# Tuning a minibinder against a Mesorhizobium winged helix protein

The target is a winged helix-turn-helix domain-containing protein from an unclassified Mesorhizobium.

Target sequence: MTPRQKELLVRALLTNRFYPQAGEYASIKAMQRRGWTTEAWSIGRETVTLEGIAALEANSKPIEIFQANFRHLLLIKGQPVAEVLPGQRQKMEKLLADTGL

Starting binder: SRSRLREAIRELLEFLAEVMREQGITVEATVEHRGDRFRVRIDFDDDQSREVDIPEDQSLKAALQAIIDVFDRFFLERRR

Here is the predicted structure of the unmutated complex.
Amino acid sequence: MTPRQKELLVRALLTNRFYPQAGEYASIKAMQRRGWTTEAWSIGRETVTLEGIAALEANSKPIEIFQANFRHLLLIKGQPVAEVLPGQRQKMEKLLADTGL
Amino acid sequence: SRSRLREAIRELLEFLAEVMREQGITVEATVEHRGDRFRVRIDFDDDQSREVDIPEDQSLKAALQAIIDVFDRFFLERRR
Repeated sequence: MTPRQKELLVRALLTNRFYPQAGEYASIKAMQRRGWTTEAWSIGRETVTLEGIAALEANSKPIEIFQANFRHLLLIKGQPVAEVLPGQRQKMEKLLADTGL
Repeated sequence: SRSRLREAIRELLEFLAEVMREQGITVEATVEHRGDRFRVRIDFDDDQSREVDIPEDQSLKAALQAIIDVFDRFFLERRR
């Protein structure tokens, strides 16, 4: 999984539907070929497959703060569950680094 | 050490509760030292409660992973 593919899958899990920009189609086509999404011409929460969810988990820490679209997202096993504010981010990143997560 | 383990558990729970509050989910958690373990109780809103026991000699990583797994299960159960 490339960094772009991870970002697109995370964005898809937060979005009903979006249409990829021209520079994103190759990544989305590759994700479709891997069975991570059901469509290539639009992507959204409903187009991410169980295989896509499993691939996100396999390419993610158990908990992490992930930057996408100028936001910091809390990922739990690769799935975005909340937005993290700047003051919250620094404390958690220190804890995770100190504990080896 | 037991004090670092308790502190790390508390720090993670405070962070998660704060972040969940921004999502409209109330998380209340308590940590009790019971014999040779910490009992962590996590209440999600008024209608879901989870408990996990963490040995007092558990590694920091494994202890925090156990708590992360509770939140992971909560989110899986809410997915529609």

All structures and binding effects described here come from computation, with none measured in the lab.

## Around the target's strands

Problem: What does M20→Y + Q23→M, in the binder's first helix, do to the starting design?

Solution: Predicted affinity falls sharply, so the start remains the incumbent, the best design so far. Binder M20 grazes target V81 and A82, whereas tyrosine grazes I76 and V81, and binder F75 loses target I76. Position 23 rests on target A82 either way. The ring may crowd this patch, but neither mutation is tested alone.

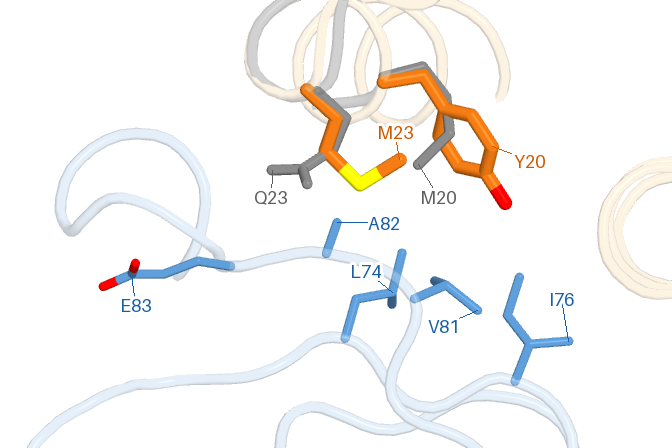
M20→Y + Q23→M near target I76, V81 and A82, with old side chains gray, new ones orange and target residues blue. In every panel, a dashed line is a polar contact in that particular model; the text follows the consensus of the predictions, so the two can differ.

Problem: How does L16→I + F75→Y, with a mutation in each binder helix, compare?

Solution: This variant is predicted to bind far worse and is dropped. Position 16 loses its light touch on target I63 and L74, while Y75 keeps target V81 but leaves I76. New contacts from binder L12, V19 and M20 do not compensate. Isoleucine's branching or tyrosine's polar hydroxyl may suit these greasy surfaces poorly.

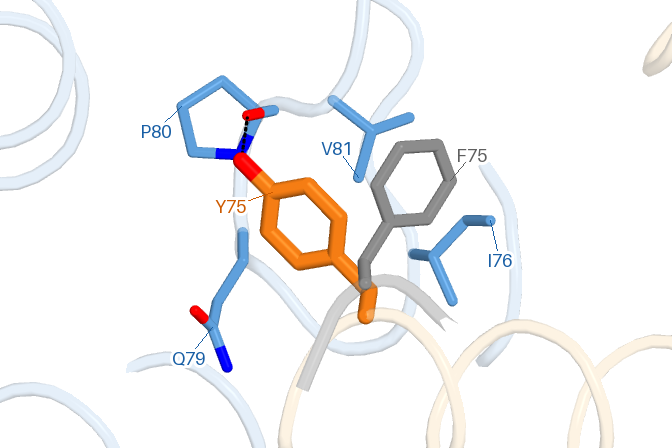
F75→Y with target I76, Q79, P80 and V81.

Problem: What follows from L12→I + F15→Y in the first helix?

Solution: The pair is expected to reduce affinity, and the incumbent stays. Binder position 12 shifts from target M92 to L95. Y15 hydrogen-bonds to the backbone of target Q88 and reaches K91, but gives up F15's packing on L74 and V84. Binder E18 also loses target Q88. The new bond probably cannot repay those losses.

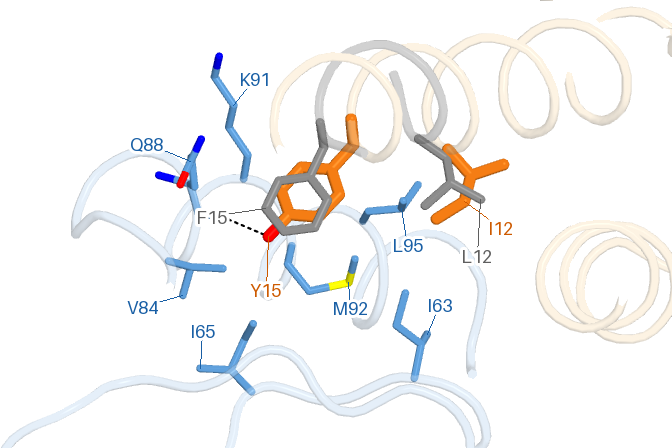
L12→I + F15→Y among target V84, Q88, K91, M92 and L95.

Problem: And E18→Q + V19→N, a turn further along?

Solution: Predicted affinity falls, so the variant is set aside. Binder Q18 preserves the glutamate's hydrogen bond and packing with target Q88. N19, like valine, only skims the target around A82 and E83. Losing a charge or putting an amide near nonpolar surface could matter, but the contacts do not settle it.

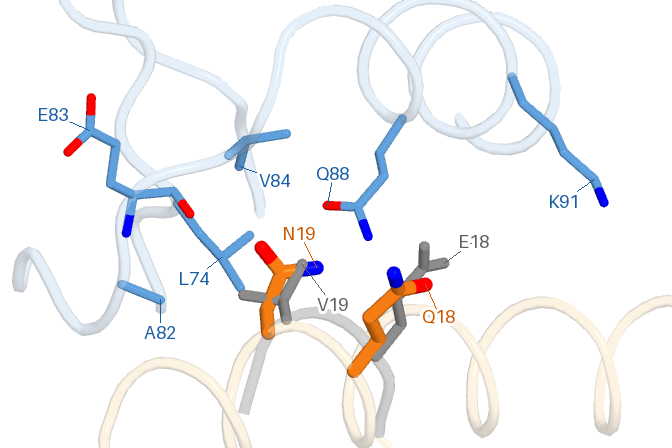
E18→Q + V19→N near target A82, E83, V84 and Q88.

## The binder's second helix at target I76 and K77

Problem: How does the binder respond to D72→E + F75→Q?

Solution: These mutations are predicted to diminish binding greatly and are not kept. Binder E72 retains aspartate's packing on target I76 and K77 and its salt bridge to K77. Q75 keeps target V81 but loses I76. A polar amide is plausibly a poor replacement for a ring lying on hydrophobic side chains.

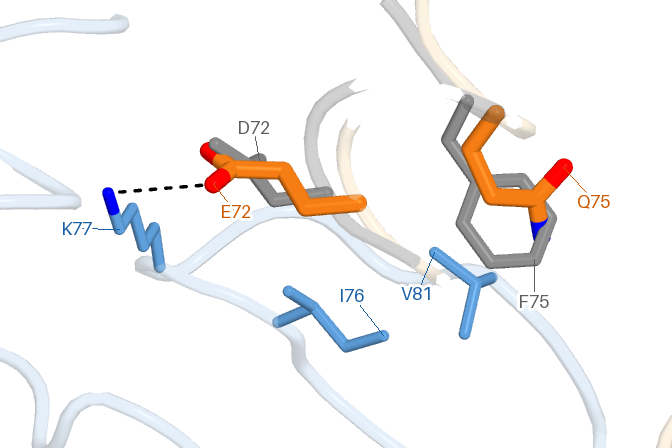
D72→E + F75→Q beside target I76, K77 and V81.

Problem: What about D72→F + R79→S, toward the end of this helix?

Solution: The variant is predicted to bind worse, leaving the incumbent in place. Binder F72 packs against target I76, K77 and Q79 but cannot form the salt bridge. S79 loses arginine's hydrogen bond to target Q79, and binder L64 leaves target L95. The added packing seems not to cover these losses.

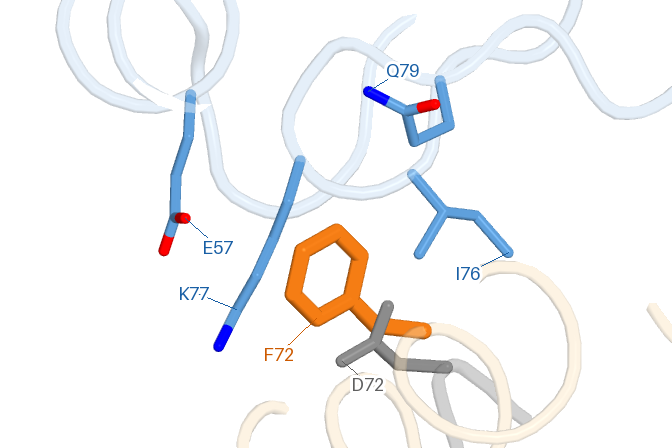
D72→F with target E57, I76, K77 and Q79.

## Along the target helix from Q88 to T99

Problem: What happens with A8→K + L60→E, early in each binder helix?

Solution: Predicted affinity rises, and this variant becomes the incumbent. Binder A8 hardly reaches target L95, but lysine lays its long chain on L95 and T99 and forms a salt bridge with D98. E60 packs on target T99 as leucine did. Binder R4 gains a hydrogen bond to the D98 backbone, E11 settles on L95, and L12 moves from M92 to L95. Lysine's reach and charge offer a likely explanation, though E60 may contribute.

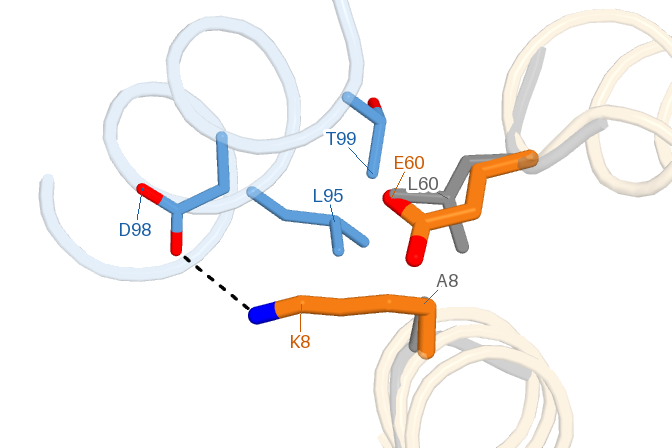
A8→K + L60→E facing target L95, D98 and T99.

Problem: Building on that design, how does F15→I + Q65→E fare?

Solution: It is expected to enhance affinity and takes over as the incumbent. Binder F15 touched target L74, Q88 and M92, whereas I15 sits on K91, M92 and L95. Position 65 moves from target P62 to L101. Binder L12 and L16 now pack on target M92, and V19 on V84. The smaller side chain may let its neighbors close in, although the two mutations' effects cannot be separated.

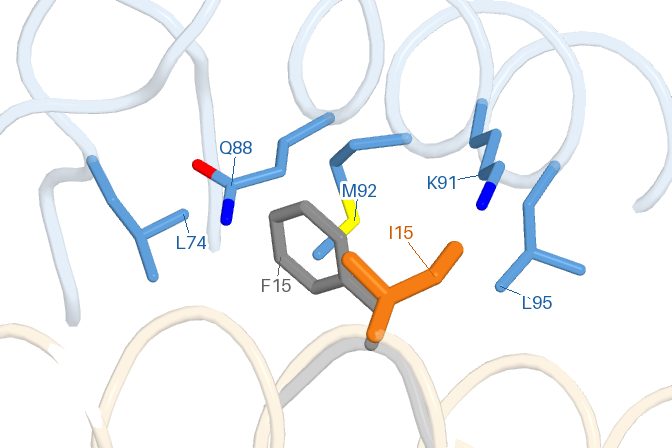
F15→I with target L74, Q88, K91, M92 and L95.

Problem: Does V19→I + F75→V shift the balance?

Solution: Predicted affinity is about the same, so the incumbent holds. Binder I19 adds target L74 to valine's contacts with V84 and Q88. V75 keeps target V81 but loses I76, and binder M20 now packs on V81. Losing I76 here is apparently tolerable, which points toward polarity as the trouble with Y75 and Q75.

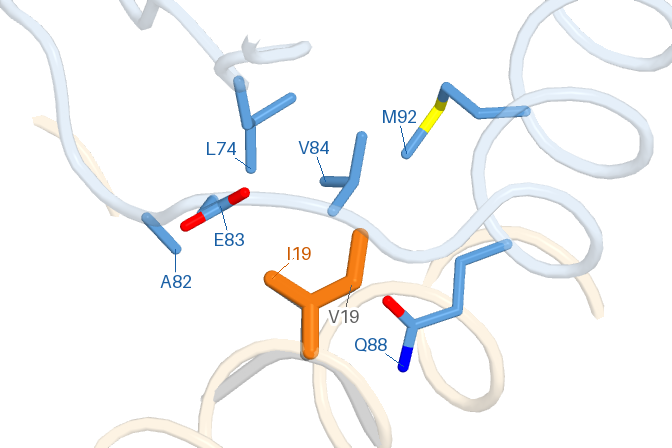
V19→I near target L74, V84 and Q88.

Problem: What does E11→T + L16→P do in the first helix?

Solution: It is predicted to diminish binding and is discarded. Binder T11 adds target D98 and T99 to its L95 contact, but P16 loses M92. Binder K8 trades its salt bridge and L95 packing for hydrogen bonds to the target backbone, and R4 lets go of D98. Proline, which disrupts helices, may be distorting this stretch.

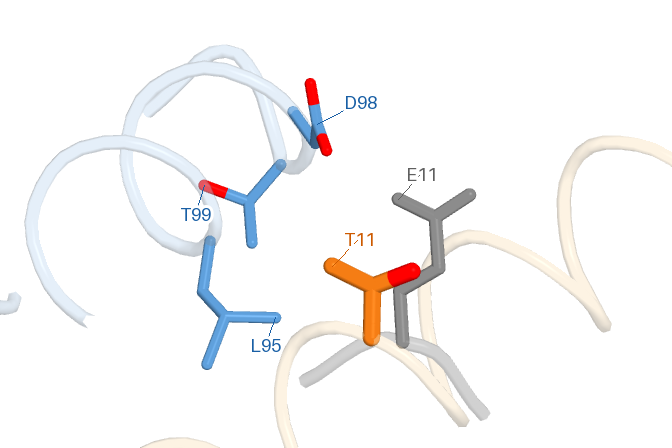
E11→T by target L95, D98 and T99, with the old binder laid onto the new pose.

## The patch around target I76 and V81

Problem: How does M20→W + E60→T compare with the incumbent?

Solution: Predicted affinity falls, and neither mutation is kept. Binder W20 packs on target I76 and V81, where methionine only brushed V81 and A82, while T60 stays on T99. Binder F75 loses target I76 and picks up Q79, and L16 loses M92. As with tyrosine, a large ring at 20 may displace its neighbors.

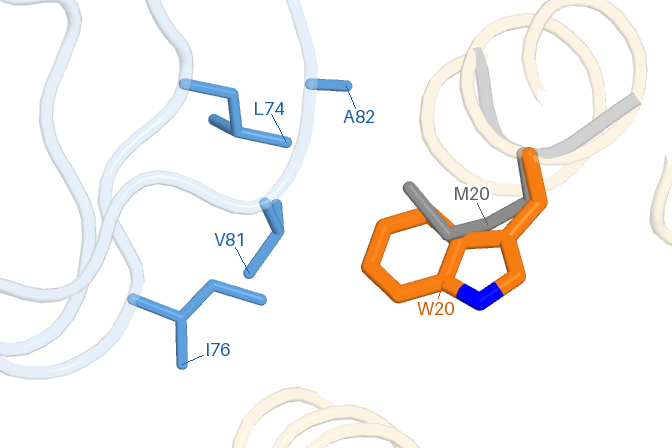
M20→W beside target L74, I76, V81 and A82.

Problem: What comes of E11→L + F75→Q?

Solution: The variant is predicted to bind far worse and is dropped. In the incumbent, binder E11 lies on target L95 and F75 on I76 and V81. The variant yields no reliable pose, so its contacts cannot be read. Q75 has now appeared in both this steep decline and an earlier one, which casts suspicion on it.

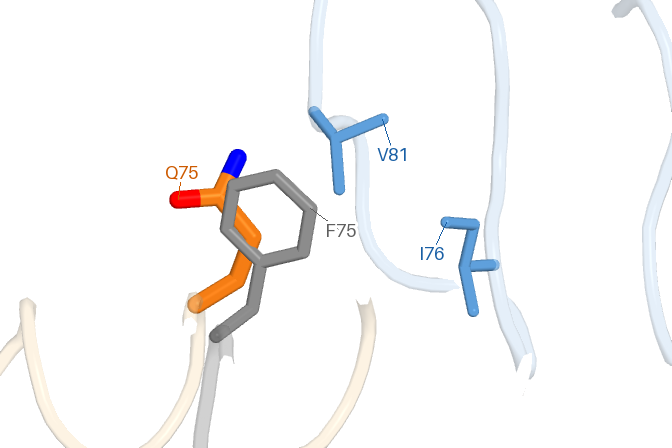
F75→Q with target I76 and V81.

Problem: Does M20→L + R79→Q make a difference?

Solution: Predicted affinity hardly changes, and the incumbent stays. Binder L20 brushes target V81 and A82 just as methionine does. Binder R79 has no stable contact in the incumbent, and its replacement only grazes target Q79. Position 20 seems comfortable with a medium aliphatic side chain.

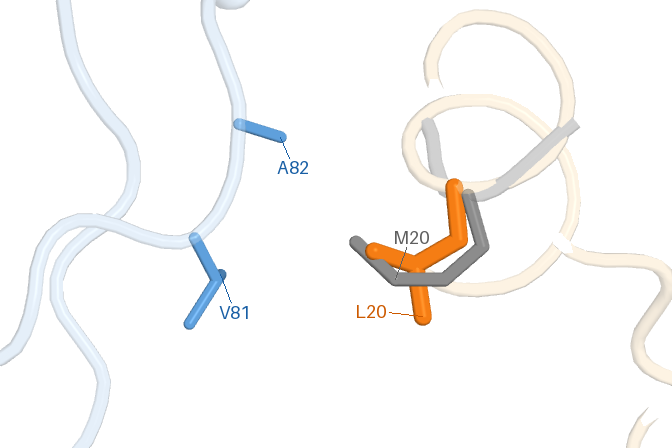
M20→L next to target V81 and A82.

Problem: What if the binder takes V19→L + F75→L?

Solution: It is predicted to bind about equally well and is not adopted. Binder L19 keeps valine's contacts with target V84 and Q88, while L75 holds V81 without I76. Binder E18 gains a hydrogen bond to target Q88, and L16 loses M92. Again, both positions appear to accept other aliphatic side chains.

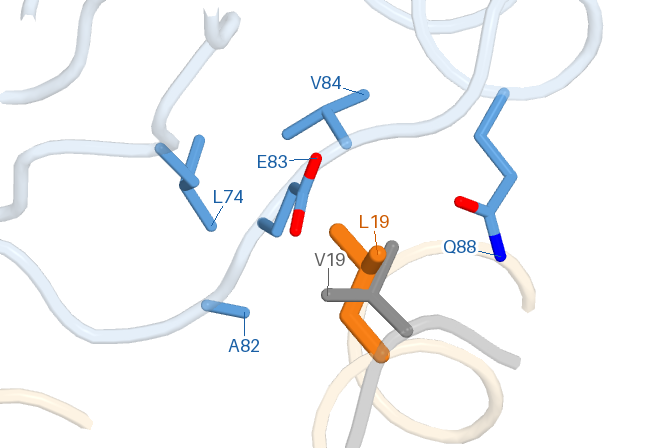
V19→L near target L74, V84 and Q88.

Problem: How do M20→Y + D72→E behave together?

Solution: They are expected to reduce affinity, so the incumbent remains. Binder Y20 again skims target I76 and V81, and F75 again loses I76. E72 keeps the salt bridge to target K77 but comes near the like-charged target E57. Crowding, repulsion or both could be responsible.

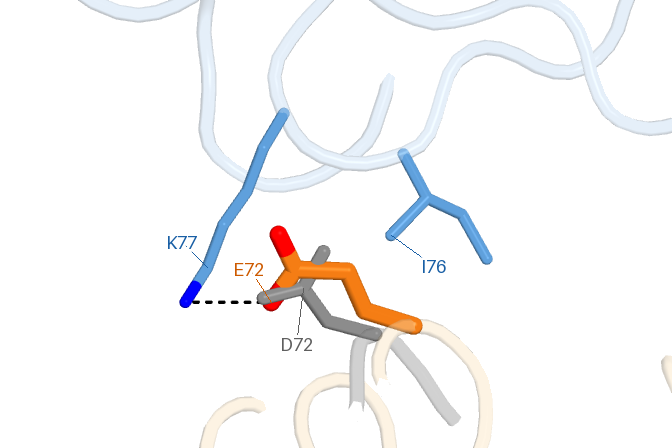
D72→E beside target I76 and K77.

## The hydrophobic center and its polar rim

Problem: What is the effect of I15→L + E22→N in the first helix?

Solution: Predicted affinity stays roughly level, and the incumbent is retained. Binder L15 matches isoleucine's contacts with target K91, M92 and L95. Where E22 just brushed target Q88, N22 hydrogen-bonds to it and to the E83 backbone, and packs on L85. Other contacts loosen, including binder R4 with target D98 and L12 with M92, perhaps cancelling the gains.

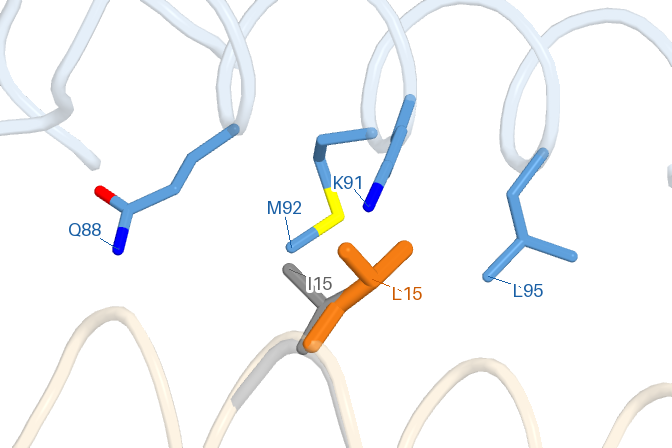
I15→L among target Q88, K91, M92 and L95.

Problem: How about D69→N + R79→E in the second helix?

Solution: The expected effect on affinity is negligible, so the incumbent carries on. Binder N69 replaces the salt bridge to target K77 with a hydrogen bond, which seems sufficient. Neither arginine nor glutamate at 79 holds a steady contact with the target.

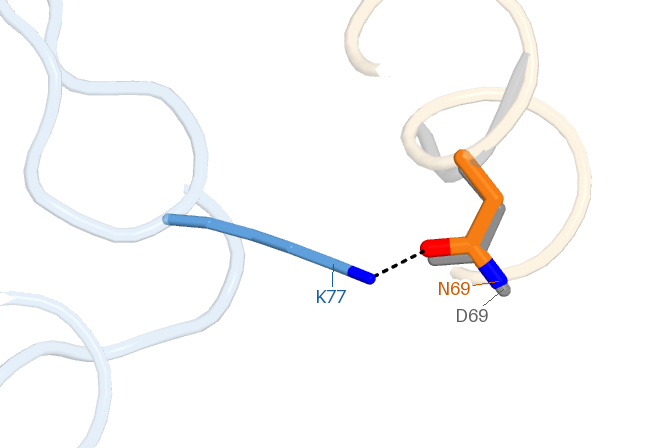
D69→N with target K77.

Problem: Where does E22→I + I68→M leave the design?

Solution: It is predicted to bind worse and is set aside. Binder I22 packs on target L85 instead of grazing Q88. M68 keeps target I63 but swaps P62 for I76, and binder L16 loses M92. Flexible methionine may fit less snugly than isoleucine, though the contacts give no clear cause.

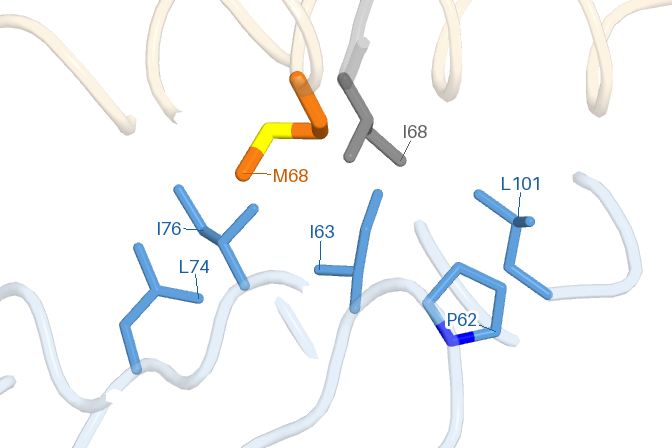
I68→M near target P62, I63 and I76.

Problem: What does L16→R + E18→D do to the first helix?

Solution: Predicted affinity falls steeply, and the variant is dropped. In the incumbent, binder L16 packs on target M92, while E18 lies on Q88 and forms a salt bridge with K91. No dependable pose emerges for the variant. Arginine would bring charge into a hydrophobic area and aspartate has less reach, but either explanation is conjecture.

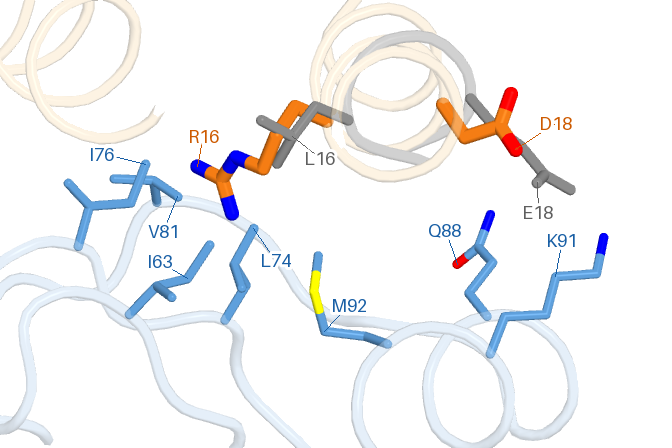
L16→R + E18→D near target Q88, K91 and M92, with the variant laid onto the earlier design's pose.

## What this target wants

The best design carries A8→K + L60→E + F15→I + Q65→E. It is predicted to bind better than the start, with a confidently modelled interface.

Final binder: SRSRLREKIRELLEILAEVMREQGITVEATVEHRGDRFRVRIDFDDDQSREVDIPEDQSEKAALEAIIDVFDRFFLERRR

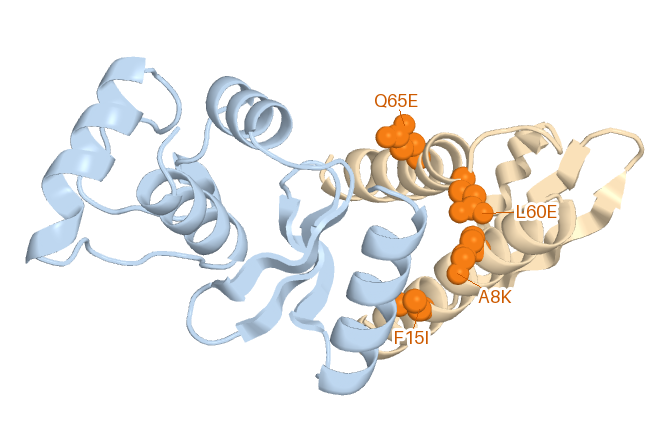
The final complex, with the target pale blue, the binder pale orange and side chains that differ from the start as orange spheres.

The predictions favor a hydrophobic center, with binder L12, I15 or L15, and L16 against the target helix around M92 and L95. Binder L64 covers target L95, T99 and L101, and I68 covers P62 and I63. Aliphatic side chains suit binder 19, methionine or leucine suits 20, and phenylalanine, leucine or valine suits 75, over target V81.

At the rim, they favor complementary charges: binder K8 with target D98, E18 with K91, and D72 with K77. Binder 69 accepts aspartate or asparagine, and 79 appears permissive. E60 and E65 belong to the best design, though their own contributions are unknown.

Because every variant pairs mutations, blame remains an inference. Still, the predictions argue against large aromatics at binder 20, polar groups at 75, and replacing L16, E18 or D72, and they give no reason to expect a gain from extra contacts alone.